# Side-chain swaps in a nanobody against an ArsR/SmtB family regulator

The target is a metalloregulator ArsR/SmtB family transcription factor from Gammaproteobacteria.

Target sequence: MNQIDISPLALFKCLAQDTRLKTLLLLSEKGPLCVCDLTESLKLSQPKISRHLADLRACQLVTDERRGKWVYYHLNPALPHWVTSVLNTTLNNNSEYLGEALSQLCCATTCD

Starting nanobody, numbered sequentially along the chain: EVQLVESGGGLVQAGGSLRLSCVASGITISNRMMAWYRQPPGNERDWVATIHSSETAYADSVKGRFTVSRDNAKNTLYLQMNSLEPEDTATYYCWDFKYDIWGQGTLVTVSS

Structure prediction before any mutation:
Amino acid sequence: MNQIDISPLALFKCLAQDTRLKTLLLLSEKGPLCVCDLTESLKLSQPKISRHLADLRACQLVTDERRGKWVYYHLNPALPHWVTSVLNTTLNNNSEYLGEALSQLCCATTCD
Amino acid sequence: EVQLVESGGGLVQAGGSLRLSCVASGITISNRMMAWYRQPPGNERDWVATIHSSETAYADSVKGRFTVSRDNAKNTLYLQMNSLEPEDTATYYCWDFKYDIWGQGTLVTVSS
Repeated sequence: MNQIDISPLALFKCLAQDTRLKTLLLLSEKGPLCVCDLTESLKLSQPKISRHLADLRACQLVTDERRGKWVYYHLNPALPHWVTSVLNTTLNNNSEYLGEALSQLCCATTCD
Repeated sequence: EVQLVESGGGLVQAGGSLRLSCVASGITISNRMMAWYRQPPGNERDWVATIHSSETAYADSVKGRFTVSRDNAKNTLYLQMNSLEPEDTATYYCWDFKYDIWGQGTLVTVSS
């Protein structure tokens, strides 16, 4: 079994930041996104988004995939079910928290 | 209504192969985080493989023998199981992250 072993405290400490939580929820809903998708969706600078992605990666909540010259981020496929349940429940019951971020992705171009 | 229906299980001799299917209805499976789990007789449900977009991950016990994939046109998730061993005997379940739903499972029995 190679699923990630993350404690509840570690999980919630990692998620206790507005931008990190929103980023993770967007990745949960939309799948692979690059930094430019996230900057347009969240209306934040690229350095800030990149820092939060690095923090999420350090928590093992996201992984990245290179597609040509661009890097795309998504949920870590090795997350245990209880973690994905927390994210899923949060997303499904708190869509207003993401505000317009999801609709912005509907119209965003891919990183190219 | 979102539903997942597994099929393709059966009796197979050790060393054989099977391909399991999970047909989704009520959702489009492209780019979604989905997984295969299995429950051996008398044991807990164990993670097998996850797919999210083009990223995949596998439990060590199946790595190199099993392959998860999807066919977006058929709205179907697959698990190709090769080099089957008696220890692979289990009920196999398909799981969807967003709705946190499971199929009813398909039984795979591997005999020597």

All structures here are computed, so every effect on binding is a prediction rather than a measurement.

## Polar contacts in CDR2 and CDR3

The first mutant combines the nanobody swaps S53D and D100S. S53, in CDR2, rests on target P32 and hydrogen-bonds to R67, while D100, in CDR3, hydrogen-bonds to target H81. Predicted affinity decreases sharply, and the starting design remains the current lead. No reliable pose emerges. Serine may be a poor substitute for the carboxylate beside H81, but either swap could be responsible.

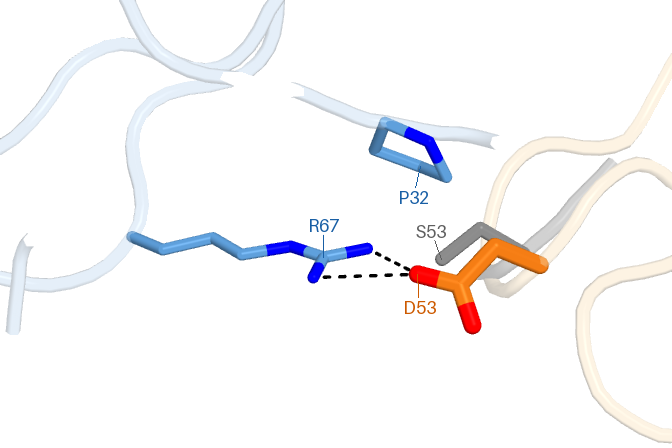
S53D near target P32 and R67, with the old side chain gray, the new one orange and target residues blue. Dashes in these pictures mark polar contacts in a single prediction; the description keeps to bonds found in a majority of the models.

Next come M33L and K98D. M33, in CDR1, lies against target L75 and P77. K98, in CDR3, forms a salt bridge with target E29, and its backbone hydrogen-bonds to N88 and N92. Computed binding goes down steeply. The model cannot place this mutant with confidence. Aspartate would turn attraction to E29 into repulsion, though M33L may also contribute.

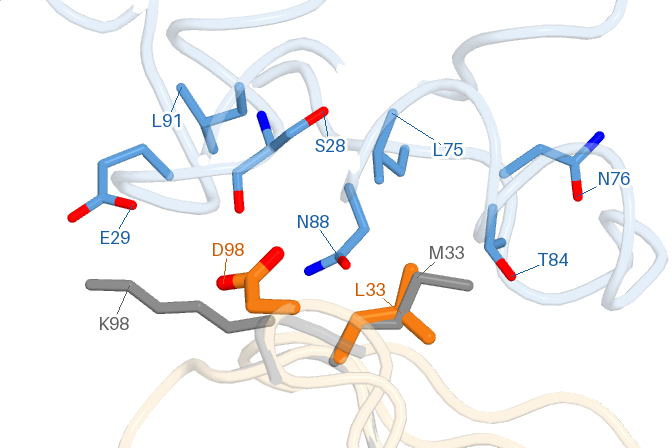
K98D and M33L, laid onto the earlier pose, with target E29, L75 and N88.

S53T adds a methyl group beside target P32 and R67, and T56Q changes a CDR2 residue with no lasting contact. Predicted affinity is about the same, so neither swap is kept. T53 still touches P32 but loses the R67 bond, Q56 stays free, and nanobody A57 gains contact with target A78. The R67 bond seems dispensable here.

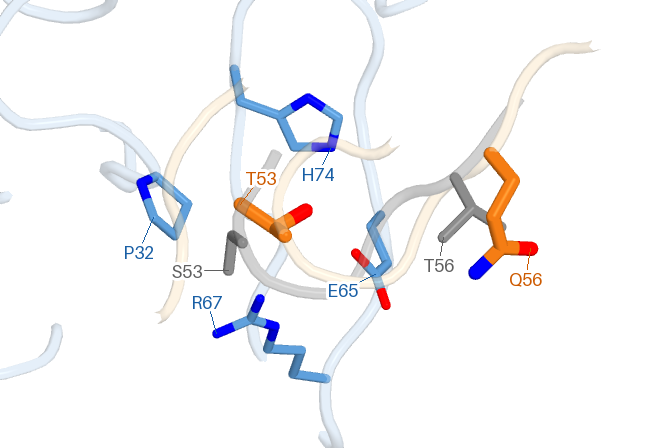
S53T and T56Q with target P32, E65, R67 and H74.

K98R with D100V alters both the salt bridge to target E29 and the hydrogen bond to target H81. This mutant is far less likely to bind, by the model, and its placement is uncertain. Arginine preserves the positive charge, whereas valine's side chain cannot hydrogen-bond. Suspicion therefore falls on losing D100, although neither swap is isolated.

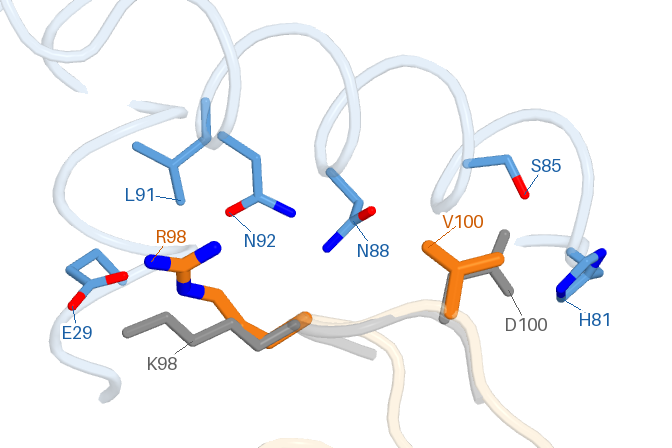
K98R and D100V, laid onto the earlier pose, with target E29, H81 and N92.

## CDR2 along the target's strands

N31Y, in CDR1, is paired with E55Q, in CDR2. N31 only grazes target G31. E55 hydrogen-bonds to target H74 and lies against H74 and P77, but also sits near the negative E65. Predicted affinity increases, and this mutant becomes the current lead. Y31 makes no steady contact, and Q55 keeps only the packing against H74. Relief of repulsion from E65 is a plausible explanation, since it could outweigh a lost hydrogen bond, but a role for Y31 cannot be excluded.

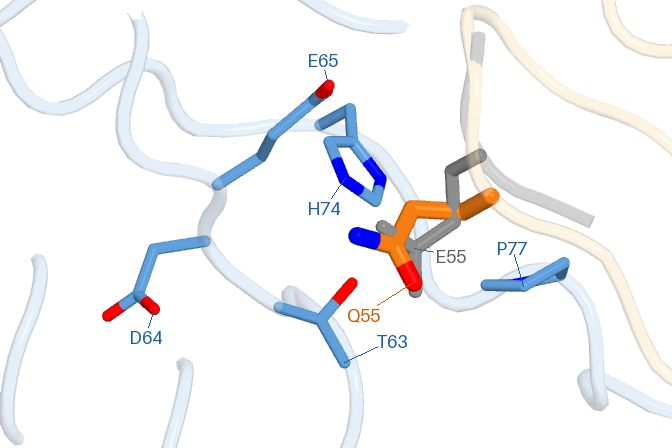
E55Q with target E65, H74 and P77.

T56K and A57Y enlarge neighboring CDR2 residues. T56 brushes target P77, and A57 sits against P77 and A78. The pair is predicted to impair binding and is dropped. K56 finds no regular partner, while Y57 meets target H74 instead. The ring may be too large for the spot alanine occupies.

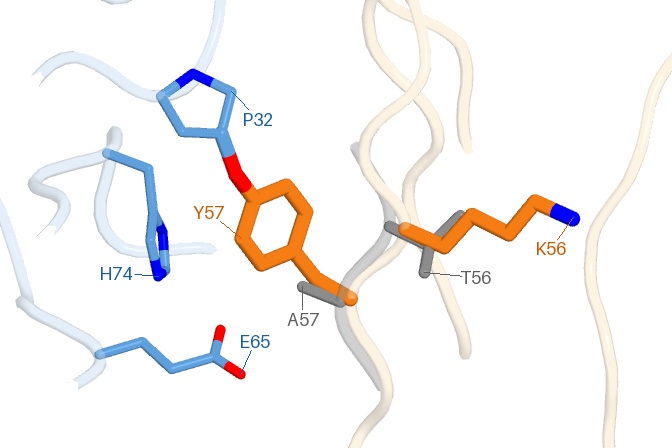
A57Y and T56K with target P32, E65 and H74, the old binder laid onto the new pose.

## CDR3 against the target's helices

The next mutant carries T56V and F97L. T56 has only its light touch on target P77. F97, in CDR3, nestles among target S28, T84, L87 and N88, with a backbone hydrogen bond to N88. Computed binding goes down. V56 has no steady partner, L97 retains only S28 and T84, and nanobody K98 loses its backbone bond to target N92. Leucine probably fills this site less fully than a phenyl ring.

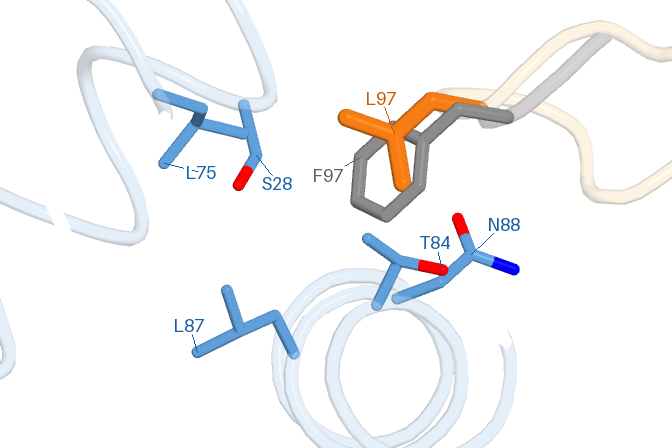
F97L with target S28, T84, L87 and N88.

F97I changes the same ring, now alongside Y58E at a CDR2 residue that skims target M1 and N2. These swaps are expected to hurt binding badly, and no dependable pose results. Isoleucine branches close to the backbone and may mimic a flat ring poorly, though the new charge at 58 could matter too.

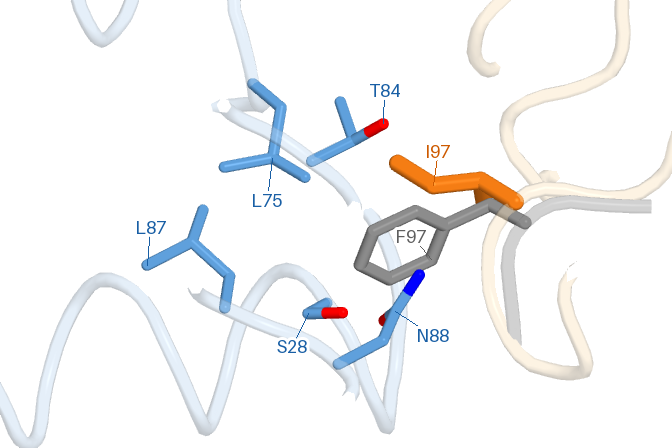
F97I with target S28, T84, L87 and N88.

F97V shrinks the residue facing those helices, while S54A removes the CDR2 hydroxyl that hydrogen-bonds to target E65. Predicted affinity decreases greatly. With no trustworthy pose, the cause is uncertain, but valine would likely leave much of the ring's space empty.

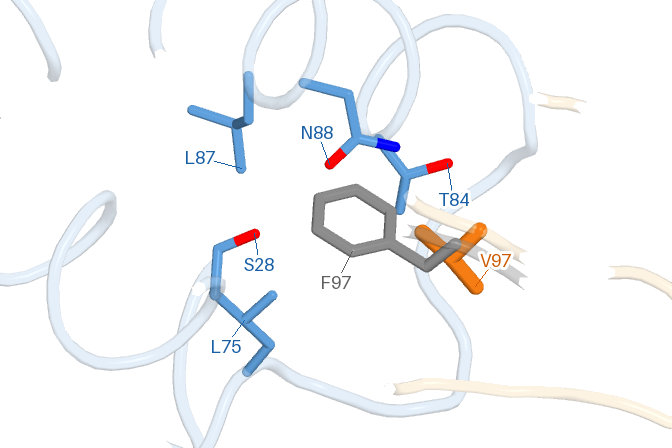
F97V with target S28, T84, L87 and N88.

Q55N shortens the side chain resting on target H74, and K98D reverses the charge paired with target E29. The mutant is much less likely to bind, by the model, which again finds no convincing pose. Both mutants containing K98D fare alike despite different companion swaps, which points toward repulsion from E29.

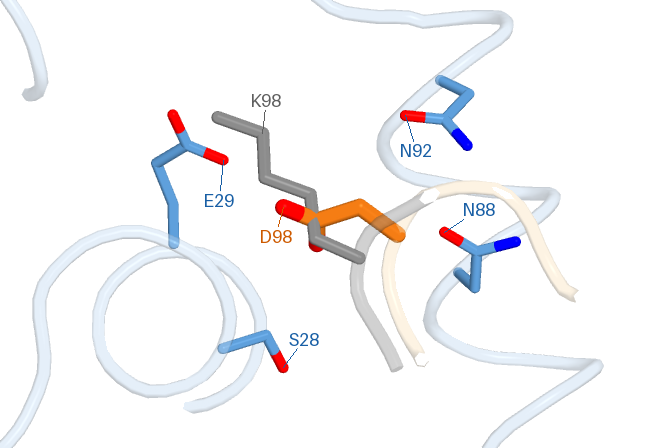
K98D with target S28, E29, N88 and N92.

## Around target S28 to P32

S53R, on its own, replaces the serine that touches target P32 and hydrogen-bonds to R67. It is predicted to impair binding, so the current lead stands. R53 keeps P32 and trades R67 for a bond to the backbone of target K30. Nanobody W47 gains contact with target A78, and nanobody Y58 forms a backbone bond with target M1. These contacts do not readily explain the decline.

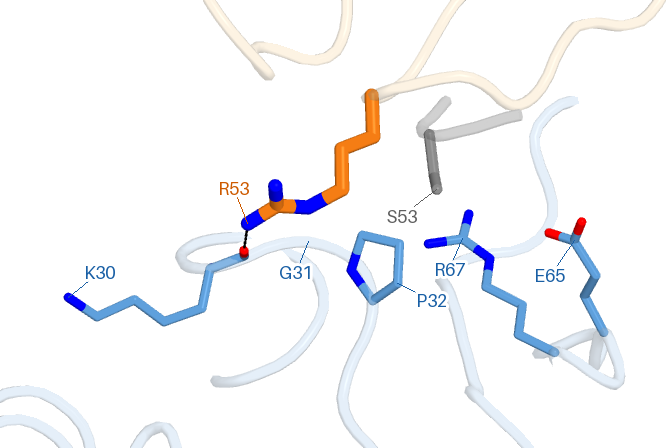
S53R with target K30, P32 and R67.

F97L also appears alone, removing the ring that touches target S28, T84, L87 and N88. Computed binding goes down. L97 holds only T84, and a new contact between nanobody W47 and target A78 does not compensate. Here the loss belongs to position 97, supporting the idea that the site needs the ring's breadth.

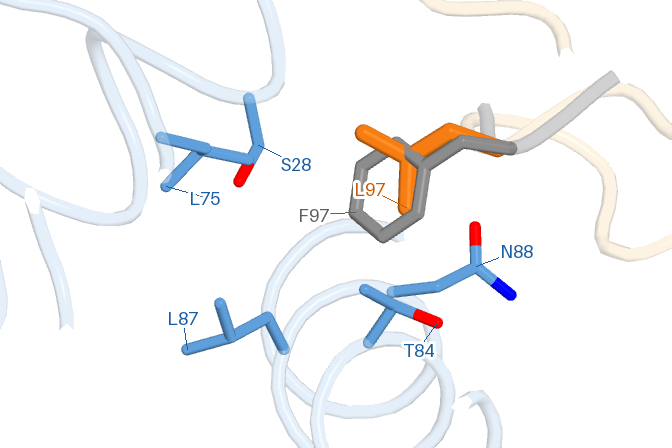
F97L alone with target S28, T84, L87 and N88.

Y31E and S54R introduce opposite charges. Y31 has no stable contact, and S54 hydrogen-bonds to target E65. Predicted affinity is essentially unchanged, and neither swap is carried forward. E31 touches target P32 and forms a salt bridge with R67. R54 lies against target E65 and R67, close to the latter's positive charge, and nanobody Q55 bonds to the backbone of target D64. Attraction and repulsion around R67 may cancel.

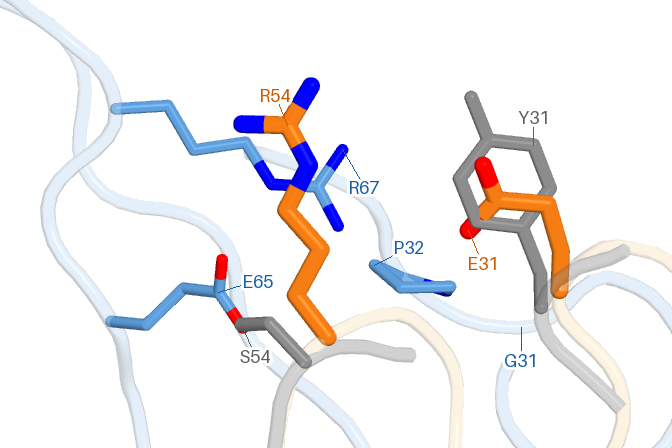
S54R and Y31E with target P32, E65 and R67.

Q55Y puts an aromatic ring where glutamine leans on target H74. Computed binding goes up substantially, making this the current lead. Y55 spans target P32 and H74. Nanobody M33 now also meets target S28 and H74, and nanobody H52 bonds to the backbone of target E29, although nanobody A57 leaves target P77. A broad, neutral ring packs well against proline and histidine, and it may seat the neighboring residues more snugly.

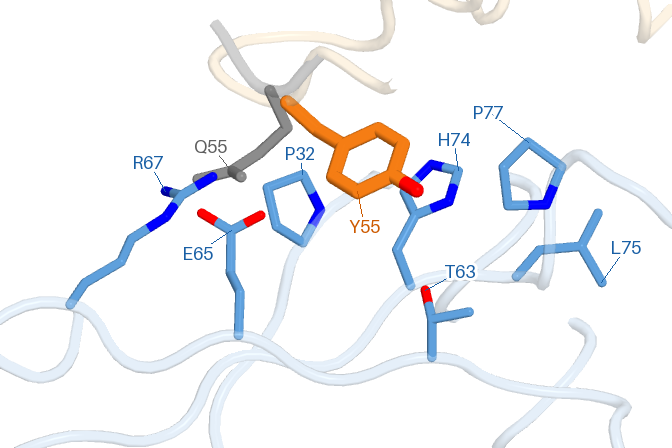
Q55Y with target P32, T63, H74 and P77, the old binder laid onto the new pose.

## The patch around target E29 and N92

S53R and K98R now come together. In the current lead, S53 only brushes target K30 and P32. K98 pairs with target E29, touches N92 and bonds to it through the backbone. The combination is predicted to improve binding and becomes the current lead.

R98 keeps the salt bridge and backbone bond, adds hydrogen bonds to target N92 and the L91 backbone, and lies along L91. R53 rests on target K30 and P32 and bonds to the K30 backbone, despite their like charges. Nanobody Y55 gains a bond to target T63, and nanobody W47 and Y58 engage target M1, while nanobody H52 loses a bond to the target G31 backbone.

Arginine's wide guanidinium group can serve several partners at once, which may favor R98. Yet each swap was unfavorable in an earlier setting, so the benefit may depend on Y55 or on retaining D100.

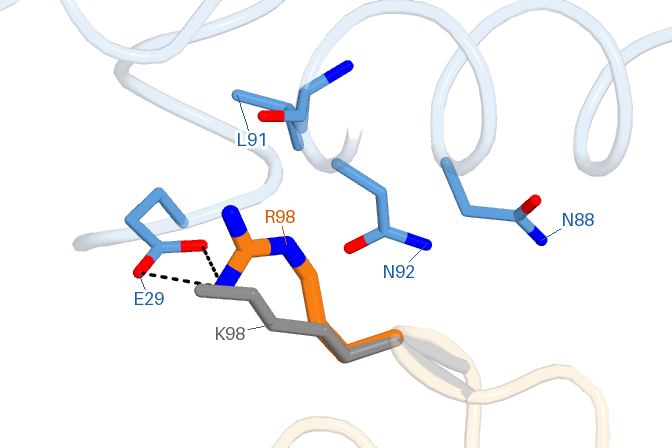
K98R with target E29, N88, L91 and N92.

A57L enlarges a residue lightly touching target M1 and P77, while R98K restores lysine in place of the arginine engaging target E29, L91 and N92. Predicted affinity decreases sharply, and both swaps are discarded. The pose shifts: L57 meets target P32 and H74, and K98 merely touches N92, without the salt bridge. Nanobody M33 and W47 lose contacts, while Y37 and H52 gain others. Because lysine was tolerated earlier, bulk at 57 may be displacing the nanobody, though the swaps are not separated.

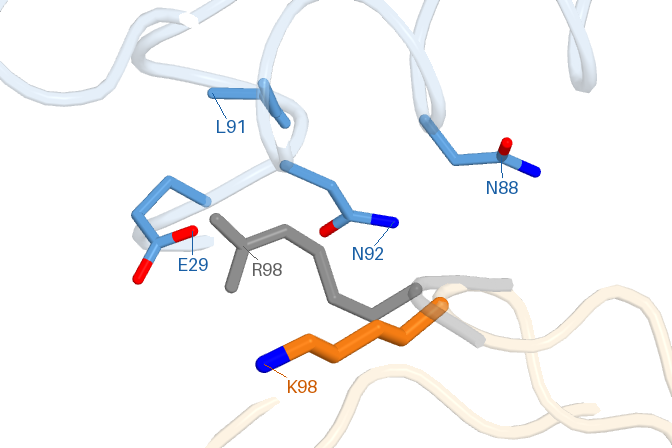
R98K with target E29, N88, L91 and N92.

## The whole interface

The best design overall carries N31Y, S53R, E55Y (by way of glutamine) and K98R. Its predicted binding is far better than that of the start, and its interface is modeled with confidence.

Final sequence: EVQLVESGGGLVQAGGSLRLSCVASGITISYRMMAWYRQPPGNERDWVATIHRSYTAYADSVKGRFTVSRDNAKNTLYLQMNSLEPEDTATYYCWDFRYDIWGQGTLVTVSS

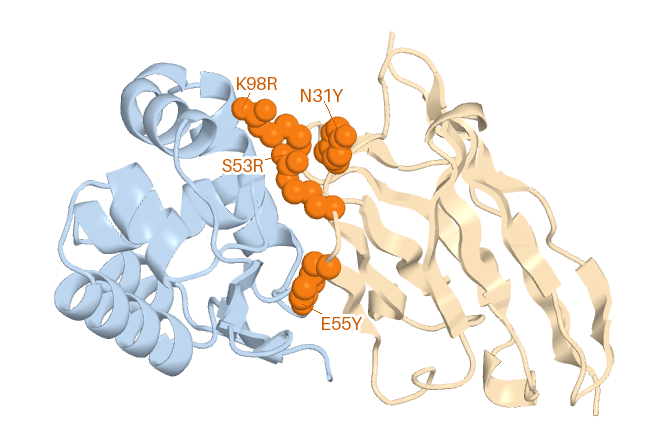
The final complex, with the target pale blue, the nanobody pale orange and side chains that differ from the start as orange spheres.

In CDR3, the predictions favor phenylalanine at 97, against target S28, T84, L87, N88 and L91. They favor a positive side chain at 98 for target E29, with arginine also reaching L91 and N92. Aspartate at 100 appears worth keeping for target H81, although it was only changed in paired swaps.

In CDR2, they favor tyrosine at 55, which lies against target P32, H74 and P77 and hydrogen-bonds to T63, and a small residue at 57. Arginine at 53 depends on its setting, and position 31 shows no clear preference. The unchanged nanobody residues M33, W47, H52 and W95 supply further packing, while Y58 and D60 hold the target's N-terminus.

The predictions argue against smaller aliphatic residues at 97, bulk at 57, and negative charge facing target E29 or E65.